# Nanobody substitutions at the ClpS interface

The target was Clp protease ClpS from Flavobacteriales: MSMNPEIDVLEEVLTVEETVDKKDLIVFNDDVNSFDHVINSLIKVCKHKPIQAEQCTFIVHYKGKCQVKRGDYEQLEPMCVALHDRGISAEIQ

The starting binder was a 113-residue nanobody (VHH): DVQLQASGGGSVQAGGSLRLSCVASQNLTSTAVMGWYRQVPGSQRERVALIFKGFTVYAGSVEGRFTISRDNAKNSIYLQMNNLKPEDSAVYYCRASDDRYYWGQGTQVTVSS

Co-folded model of the target and the binder:
């Protein structure tokens, strides 16, 4: 436990900043991937329940993109890579 | 637990029409995705049409010929199948996606030349 007040305040500020610095994993529409392929990929990669994956896939199809997960960069990066490996357009924003 | 009852299958000649119906045993959430799949022996089930809050998607082979619709008051979905072709012959299954997948028992559609 630190007895230095300035170090304790700095650690508190850094902790607050980290807890509010969440990112979004976004999937984008493309003409290559089938509806079913996108659904199955969201279930397997992002751990969506079936209805969530189907809803997001409809939104991707009709609105061009959908947020499929929110979290820290370290959580989202392997998901984003896995979606890319499946040929799905995705970004962390 | 949701049970789905599909009906309306039968035999028609090519160019004919059929209307399938599917009734759910209880109300699904307004965000449930419902639809129709079909299967010929020896193949996997394939998506025919899905509906979500009035938005629809169709397999390319049926687009322009089939129309899915939903009546929330009757807890039902329908598939109007026009200009039927022999390749549309299959067992048609109603499916709902809520907390998990629910499948109906299937109804046979046979289209003869």
């Amino acid at each position: 436990m630190s007895m230095n007040p300035e170090i304790d305040v700095l650690e508190e500020v850094l902790t607050v900043e980290e807890t509010v610095d969440k990112k979004d994993l976004i999937v984008f529409n493309d003409d290559v991937n089938s509806f079913d392929h996108v659904i199955n990929s969201l279930i397997k990669v992002c751990k969506h329940k079936p209805i969530q994956a189907e809803q997001c896939t409809f939104i991707v199809h009709y609105k061009g993109k959908c947020q499929v997960k929110r979290g820290d960069y370290e959580q989202l990066e392997p998901m984003c890579v896995a979606l890319h490996d499946r040929g799905i357009s995705a970004e962390i924003q | 637990d949701v049970q789905l009852q599909a009906s309306g299958g039968g035999s028609v000649q090519a160019g004919g029409s059929l209307r399938l119906s599917c009734v759910a045993s209880q109300n699904l959430t307004s965000t449930a995705v419902m639809g129709w799949y079909r299967q010929v022996p020896g193949s996997q089930r394939e998506r025919v049409a899905l509906i979500f809050k009035g938005f629809t998607v169709y397999a390319g082979s049926v687009e322009g010929r089939f129309t899915i619709s939903r009546d929330n008051a009757k807890n039902s979905i329908y598939l109007q199948m026009n200009n039927l072709k022999p390749e549309d012959s299959a067992v048609y299954y109603c499916r709902a996606s809520d907390d998990r997948y629910y499948w109906g028992q299937g109804t046979q559609v046979t289209v003869s030349s």

The site on ClpS comprised helical residues F35, D36, I39, I43, P50, I51, E54, Q55, F58, Y62 and K63, plus loop residue K49. In the starting complex, the nanobody's CDR2 covered the aromatic group of F35, F58 and Y62, its CDR1 lay by E54, Q55 and F58, and its CDR3 met P50 and E54. Binder framework residue R47 formed a salt bridge with target D36.

All structures and outcomes here came from computation, not from laboratory measurement. Each design was made from the baseline, the best binder up to that point, and compared with it. Substitutions were all in the binder, and numbering runs sequentially along each chain instead of following an antibody scheme.

## 1. F to E at position 52

Changing F to E at position 52, in CDR2, left the modelled interface about the same, and the baseline stood. Like the phenylalanine, the glutamate rested against target Q55 and F58, and it added a hydrogen bond to Q55. Binder Y101 gained a hydrogen bond to target E54, while binder T31 lost its backbone bond to Q55, so gains and losses may have cancelled.

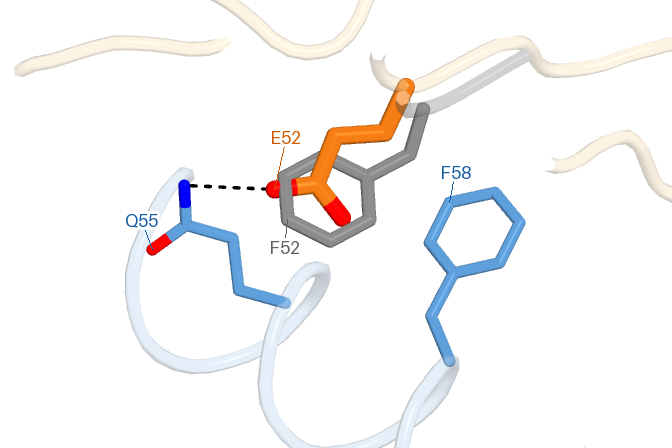
F to E at position 52, with the old side chain in gray, the new one in orange and target Q55 and F58 in blue. Each close-up shows one of several predicted models, with close polar atoms joined by dashes; some don't hold up in repeat predictions, and the text doesn't count them.

## 2. L to Y at position 50

The substitution of L to Y at position 50, in CDR2, was computed to be strongly unfavorable and was dropped. Leucine had nestled against target F35 and F58, whereas the variant could not be placed reliably. There was probably too little room beside those rings for a tyrosine.

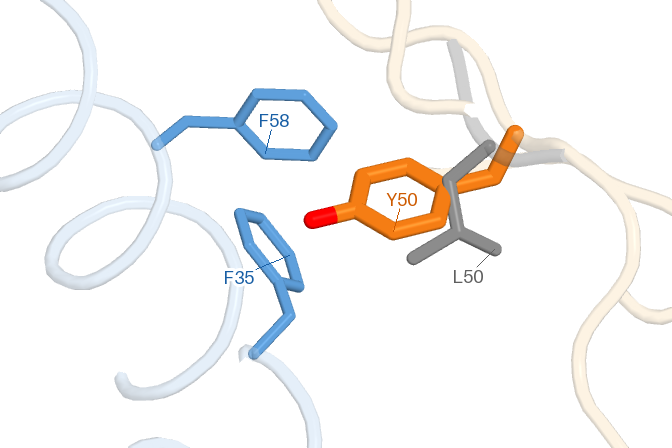
L to Y at position 50, overlaid on the earlier pose beside target F35 and F58.

## 3. T to S at position 31

In CDR1, T to S at position 31 was computed to be neutral and was not kept. Both residues hydrogen-bonded to target Q55 through the backbone, which may be why threonine's methyl group was dispensable. Binder R47 lost contact with target F35 at no evident cost.

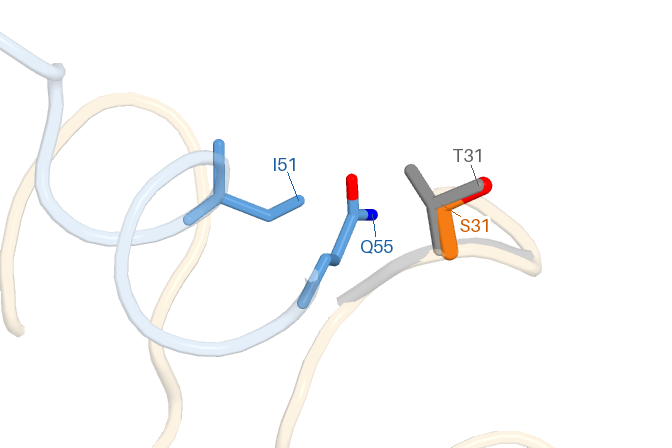
T to S at position 31, with target I51 and Q55.

## 4. G to S at position 54

With G to S at position 54, in CDR2, the modelled interface improved, and this design became the baseline. Neither residue made steady contact with ClpS. Elsewhere, binder S97 settled against target P50 and binder R47 left target F35. Serine may have restrained the loop more than flexible glycine did, though the contacts did not establish this.

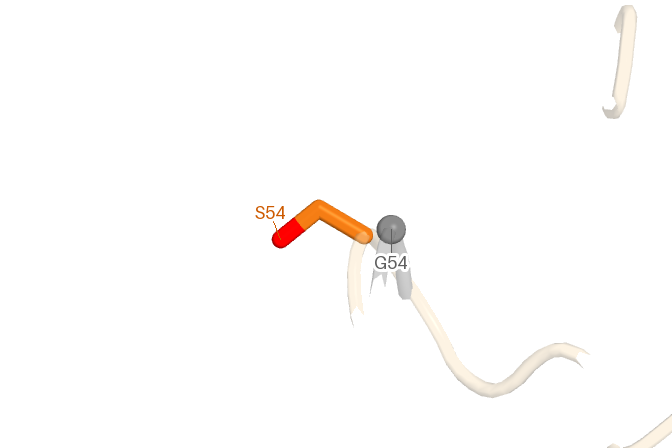
G to S at position 54, with no target residue near enough to draw.

## 5. R to K at position 95

The modelled interface deteriorated with R to K at position 95, in CDR3, so arginine stayed. Lysine preserved the salt bridge to target E54, but binder S97 came away from target P50, and binder D98 lost its backbone-to-backbone hydrogen bond with target I51. The shorter side chain may have shifted the loop in this background.

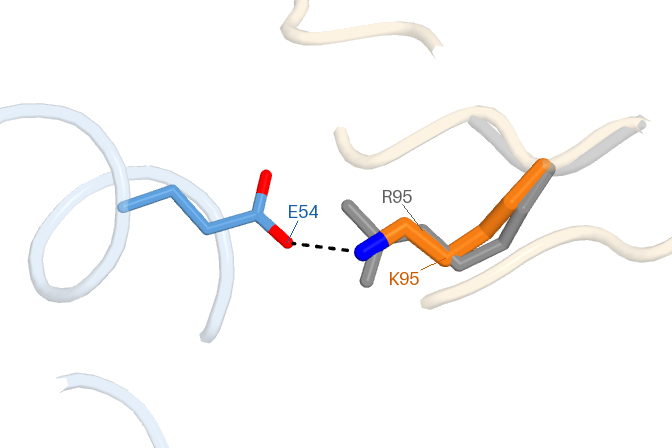
R to K at position 95 beside target E54, with the old binder overlaid on the new pose.

## 6. S to H at position 97

Changing S to H at position 97, in CDR3, was computed to be highly unfavorable, and the design was discarded. Serine had touched target P50 and hydrogen-bonded to target E54. With histidine, no dependable arrangement of the complex emerged, suggesting that the ring did not fit where the small hydroxyl had.

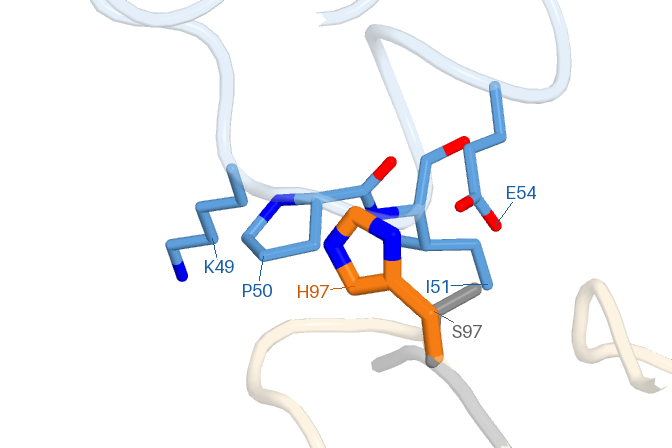
S to H at position 97, overlaid on the earlier pose with target K49, P50, I51 and E54.

## 7. Substitutions at positions 28, 55 and 100

Together, L to I at position 28, F to M at position 55 and R to Q at position 100 left the modelled interface essentially unchanged, and none was kept. In CDR2, methionine took over phenylalanine's hydrophobic contacts with target F58 and Y62. Position 28, in CDR1, remained off the interface. In CDR3, glutamine gave up arginine's glancing contact with target P50, which binder S97 also stopped touching.

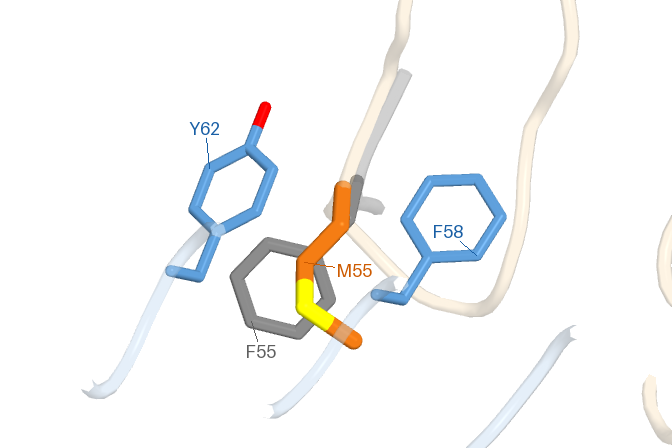
F to M at position 55, with target F58 and Y62.

## 8. D to N at position 98

With D to N at position 98, in CDR3, the modelled interface deteriorated sharply, and the baseline was retained. The aspartate's backbone had hydrogen-bonded to that of target I51, but the variant's placement was uncertain. Asparagine could in principle make the same bond, so the contacts did not explain the loss.

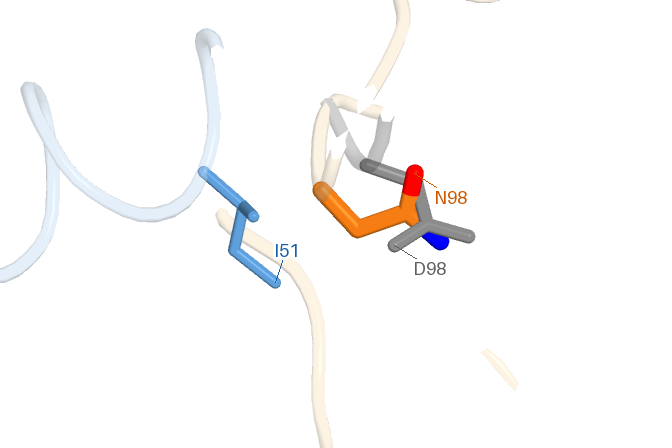
D to N at position 98, overlaid on the earlier pose next to target I51.

## 9. L to I at position 28

On its own, L to I at position 28 was computed to be very unfavorable and was set aside. Neither residue engaged ClpS steadily, yet binder T31 lost its backbone bond to target Q55 and binder S97 its contact with target P50. Branching nearer the backbone may have altered CDR1, but any such effect depended on context, since design 7 contained the same substitution without a net penalty.

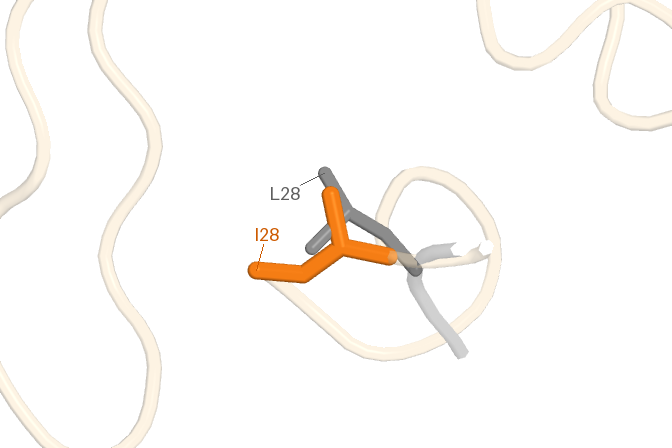
L to I at position 28, with the old binder overlaid on the new pose and no target residue close enough to draw.

## 10. F to M at position 52

The modelled interface deteriorated after F to M at position 52, which was not carried forward. Methionine still lay against target Q55 and F58, and binder T31 even gained a hydrogen bond to Q55. The contacts offered no clear cause for the decline.

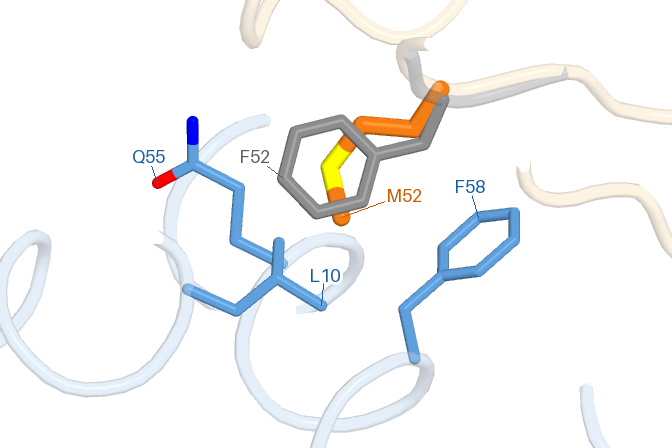
F to M at position 52 near target L10, Q55 and F58, with the old binder overlaid on the new pose.

## 11. D to E at position 99

In CDR3, D to E at position 99 was computed to be unfavorable, so aspartate remained. It had only grazed target K49 and P50, whereas the longer glutamate formed a salt bridge with K49. Binder S97 meanwhile lost contact with P50. The new charge pair may not have compensated for a less snug loop.

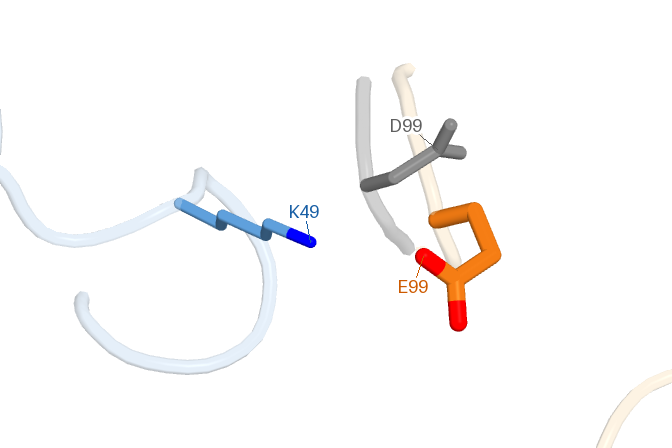
D to E at position 99, with target K49.

## 12. Substitutions at positions 29, 52 and 98

This design combined T to V at position 29, F to N at position 52 and D to L at position 98. The modelled interface improved greatly, and all three entered the baseline.

Asparagine replaced the ring's packing against target Q55 with a hydrogen bond, a natural pairing of amides, while still touching target F58. Leucine kept the backbone bond to target I51, and position 29, in CDR1, made no steady contact before or after. Binder V33 gained contact with Q55 as binder T31 lost its backbone bond there. No substitution was isolated, so the credit belonged to the set.

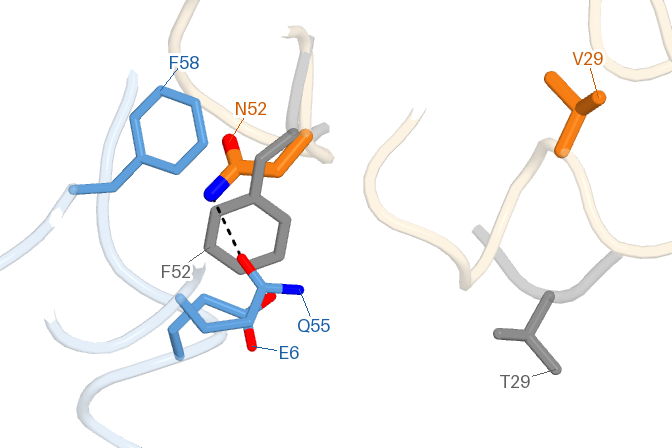
F to N at position 52 and T to V at position 29, with target E6, Q55 and F58 and the old binder overlaid on the new pose.

## 13. V to A at position 57

Changing V to A at position 57, in CDR2, made the modelled interface deteriorate severely, and valine was retained. Alanine still reached target F35 and F58, but its lone methyl group presumably covered much less of their aromatic surface.

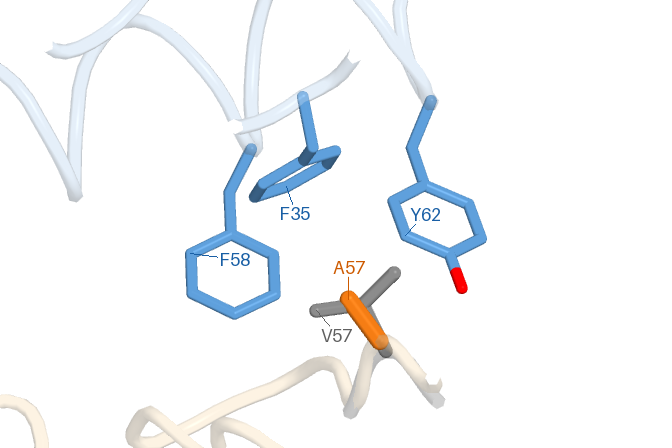
V to A at position 57, with target F35, F58 and Y62.

## 14. L to F at position 98

The substitution of L to F at position 98 was computed to be strongly unfavorable and was dropped. Leucine had held the backbone bond to target I51, while the variant found no trustworthy position on ClpS. The ring may have crowded the loop, although size alone could not account for the earlier result with asparagine.

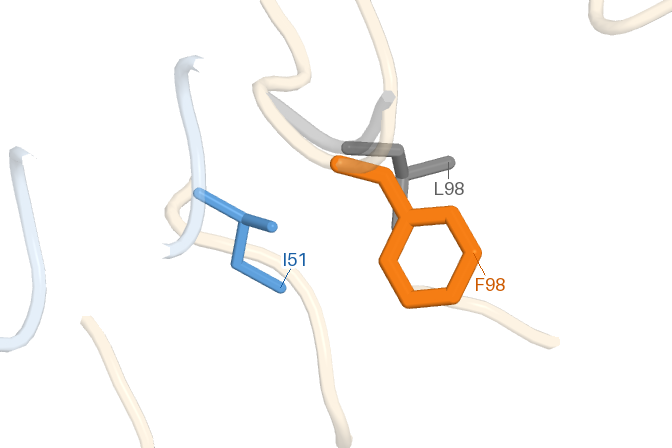
L to F at position 98, overlaid on the earlier pose beside target I51.

## 15. S to N at position 97

With S to N at position 97, the modelled interface deteriorated greatly, so serine stayed. Asparagine kept the hydrogen bond to target E54, added bonds to the backbone of target P50 and I51, and pressed against these residues. However, binder L98 lost its backbone pairing with I51. The larger side chain seemed to win its contacts by displacing a more valuable one.

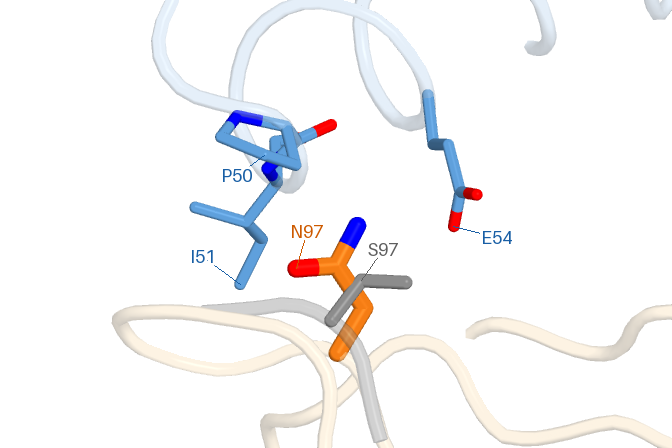
S to N at position 97, with target P50, I51 and E54.

## 16. S to H at position 54

Changing S to H at position 54 made little difference to the modelled interface, and the baseline stood. Neither side chain had a steady partner on ClpS. This fitted the idea that replacing glycine had mattered more than serine's particular chemistry.

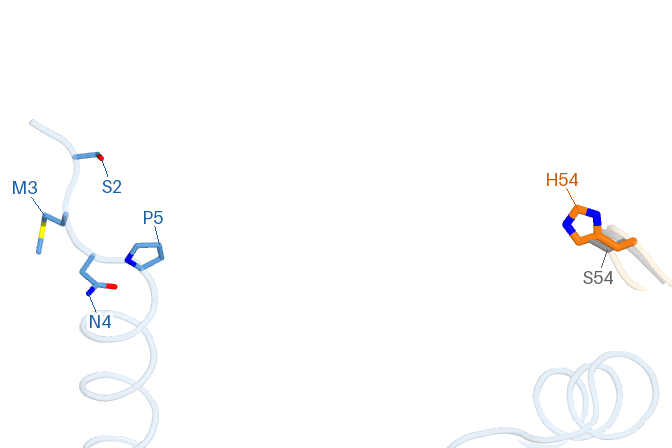
S to H at position 54, with target S2, M3, N4 and P5.

## 17. R to K at position 95

On the current baseline, R to K at position 95 was computed to be favorable and was carried forward. Lysine maintained the salt bridge to target E54, and binder R47 gained packing against target D36. Unlike in design 5, CDR3 held its contacts with target P50 and I51. The substitutions from design 12 may have let the loop accommodate the shorter side chain.

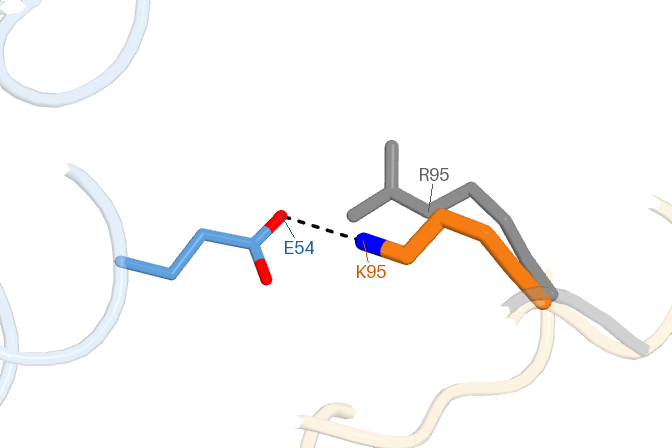
R to K at position 95, with target E54.

## 18. Substitutions at positions 55, 97 and 98

Combining F to H at position 55, S to P at position 97 and L to Y at position 98 made the modelled interface deteriorate sharply, and none was kept. The original residues had engaged target F58 and Y62, P50 and E54, and I51, respectively; the variant could not be positioned with confidence. Histidine is less hydrophobic, proline lacks serine's hydroxyl and tyrosine adds bulk, so any of them could have contributed.

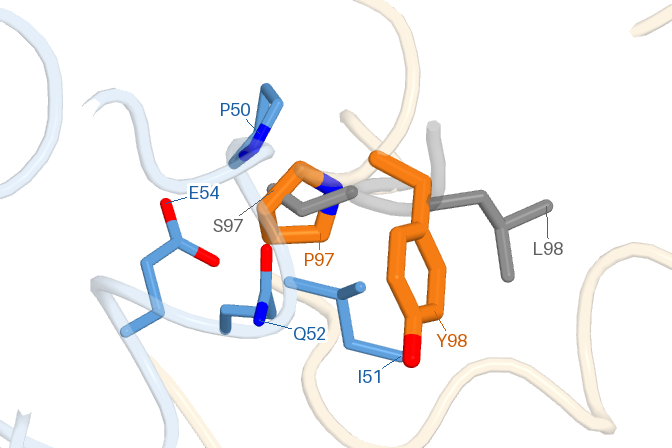
L to Y at position 98 and S to P at position 97, overlaid on the earlier pose with target P50, I51, Q52 and E54.

## 19. V to A at position 57

With binder K95 in place, V to A at position 57 was computed to be highly unfavorable and was discarded. Alanine remained against target F35 and F58, but binder L50 lost contact with F35 and binder Y101 with target I43. Valine's bulk probably helped seat the wider interface.

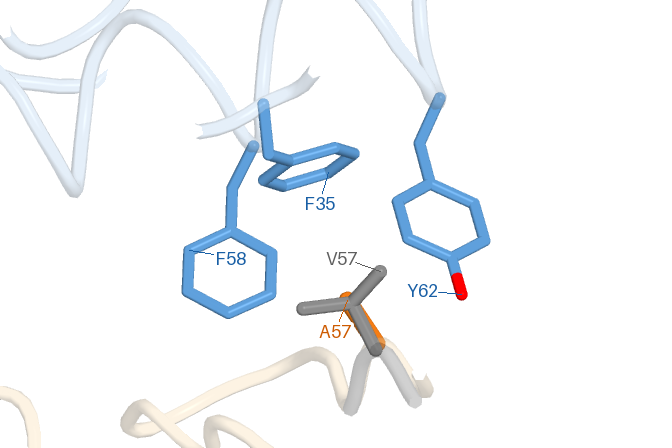
V to A at position 57, shown with target F35, F58 and Y62.

## Final design

The best binder overall was design 17: DVQLQASGGGSVQAGGSLRLSCVASQNLVSTAVMGWYRQVPGSQRERVALINKSFTVYAGSVEGRFTISRDNAKNSIYLQMNNLKPEDSAVYYCKASLDRYYWGQGTQVTVSS

It carried T to V at position 29, F to N at position 52, G to S at position 54, R to K at position 95 and D to L at position 98. Its modelled interface was greatly improved over the start and was predicted with confidence.

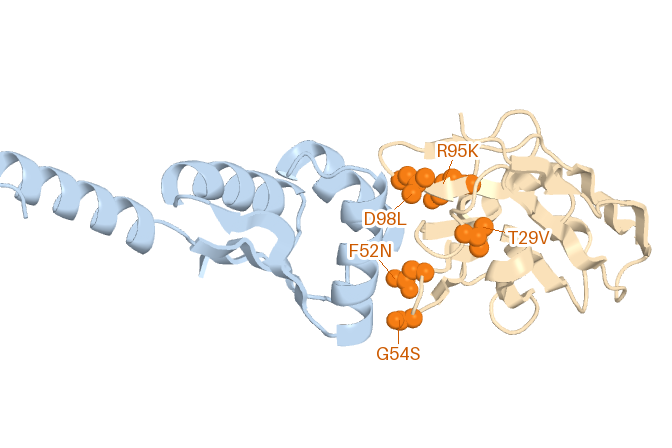
The final complex, with ClpS in pale blue, the binder in pale orange and side chains differing from the start as orange spheres.

## What ClpS wants from a binder

The predictions favored closely fitted hydrophobic side chains over target F35, F58 and Y62, supplied by binder L50, F55 and V57, with the backbone of binder T56 bonding to Y62. Beside this patch, binder N52 hydrogen-bonded to target Q55, though its benefit was seen only together with V29 and L98. Serine was preferred to glycine at binder position 54, and histidine did about as well.

The target's acidic residues were met by positive charges: binder R47 at D36, and binder position 95 at E54, where the choice of lysine or arginine depended on the background. In the rest of CDR3, the predictions favored a small S97 bonded to target E54 and an intact backbone bond from position 98 to target I51, with binder Y101 resting against target I43 and P50.

The predictions argued against tyrosine at binder position 50, methionine at 52, alanine at 57, larger residues at 97, and asparagine or phenylalanine at 98. They also disfavored added hydrogen bonds or salt bridges that came at the expense of CDR3's existing fit against target P50 and I51.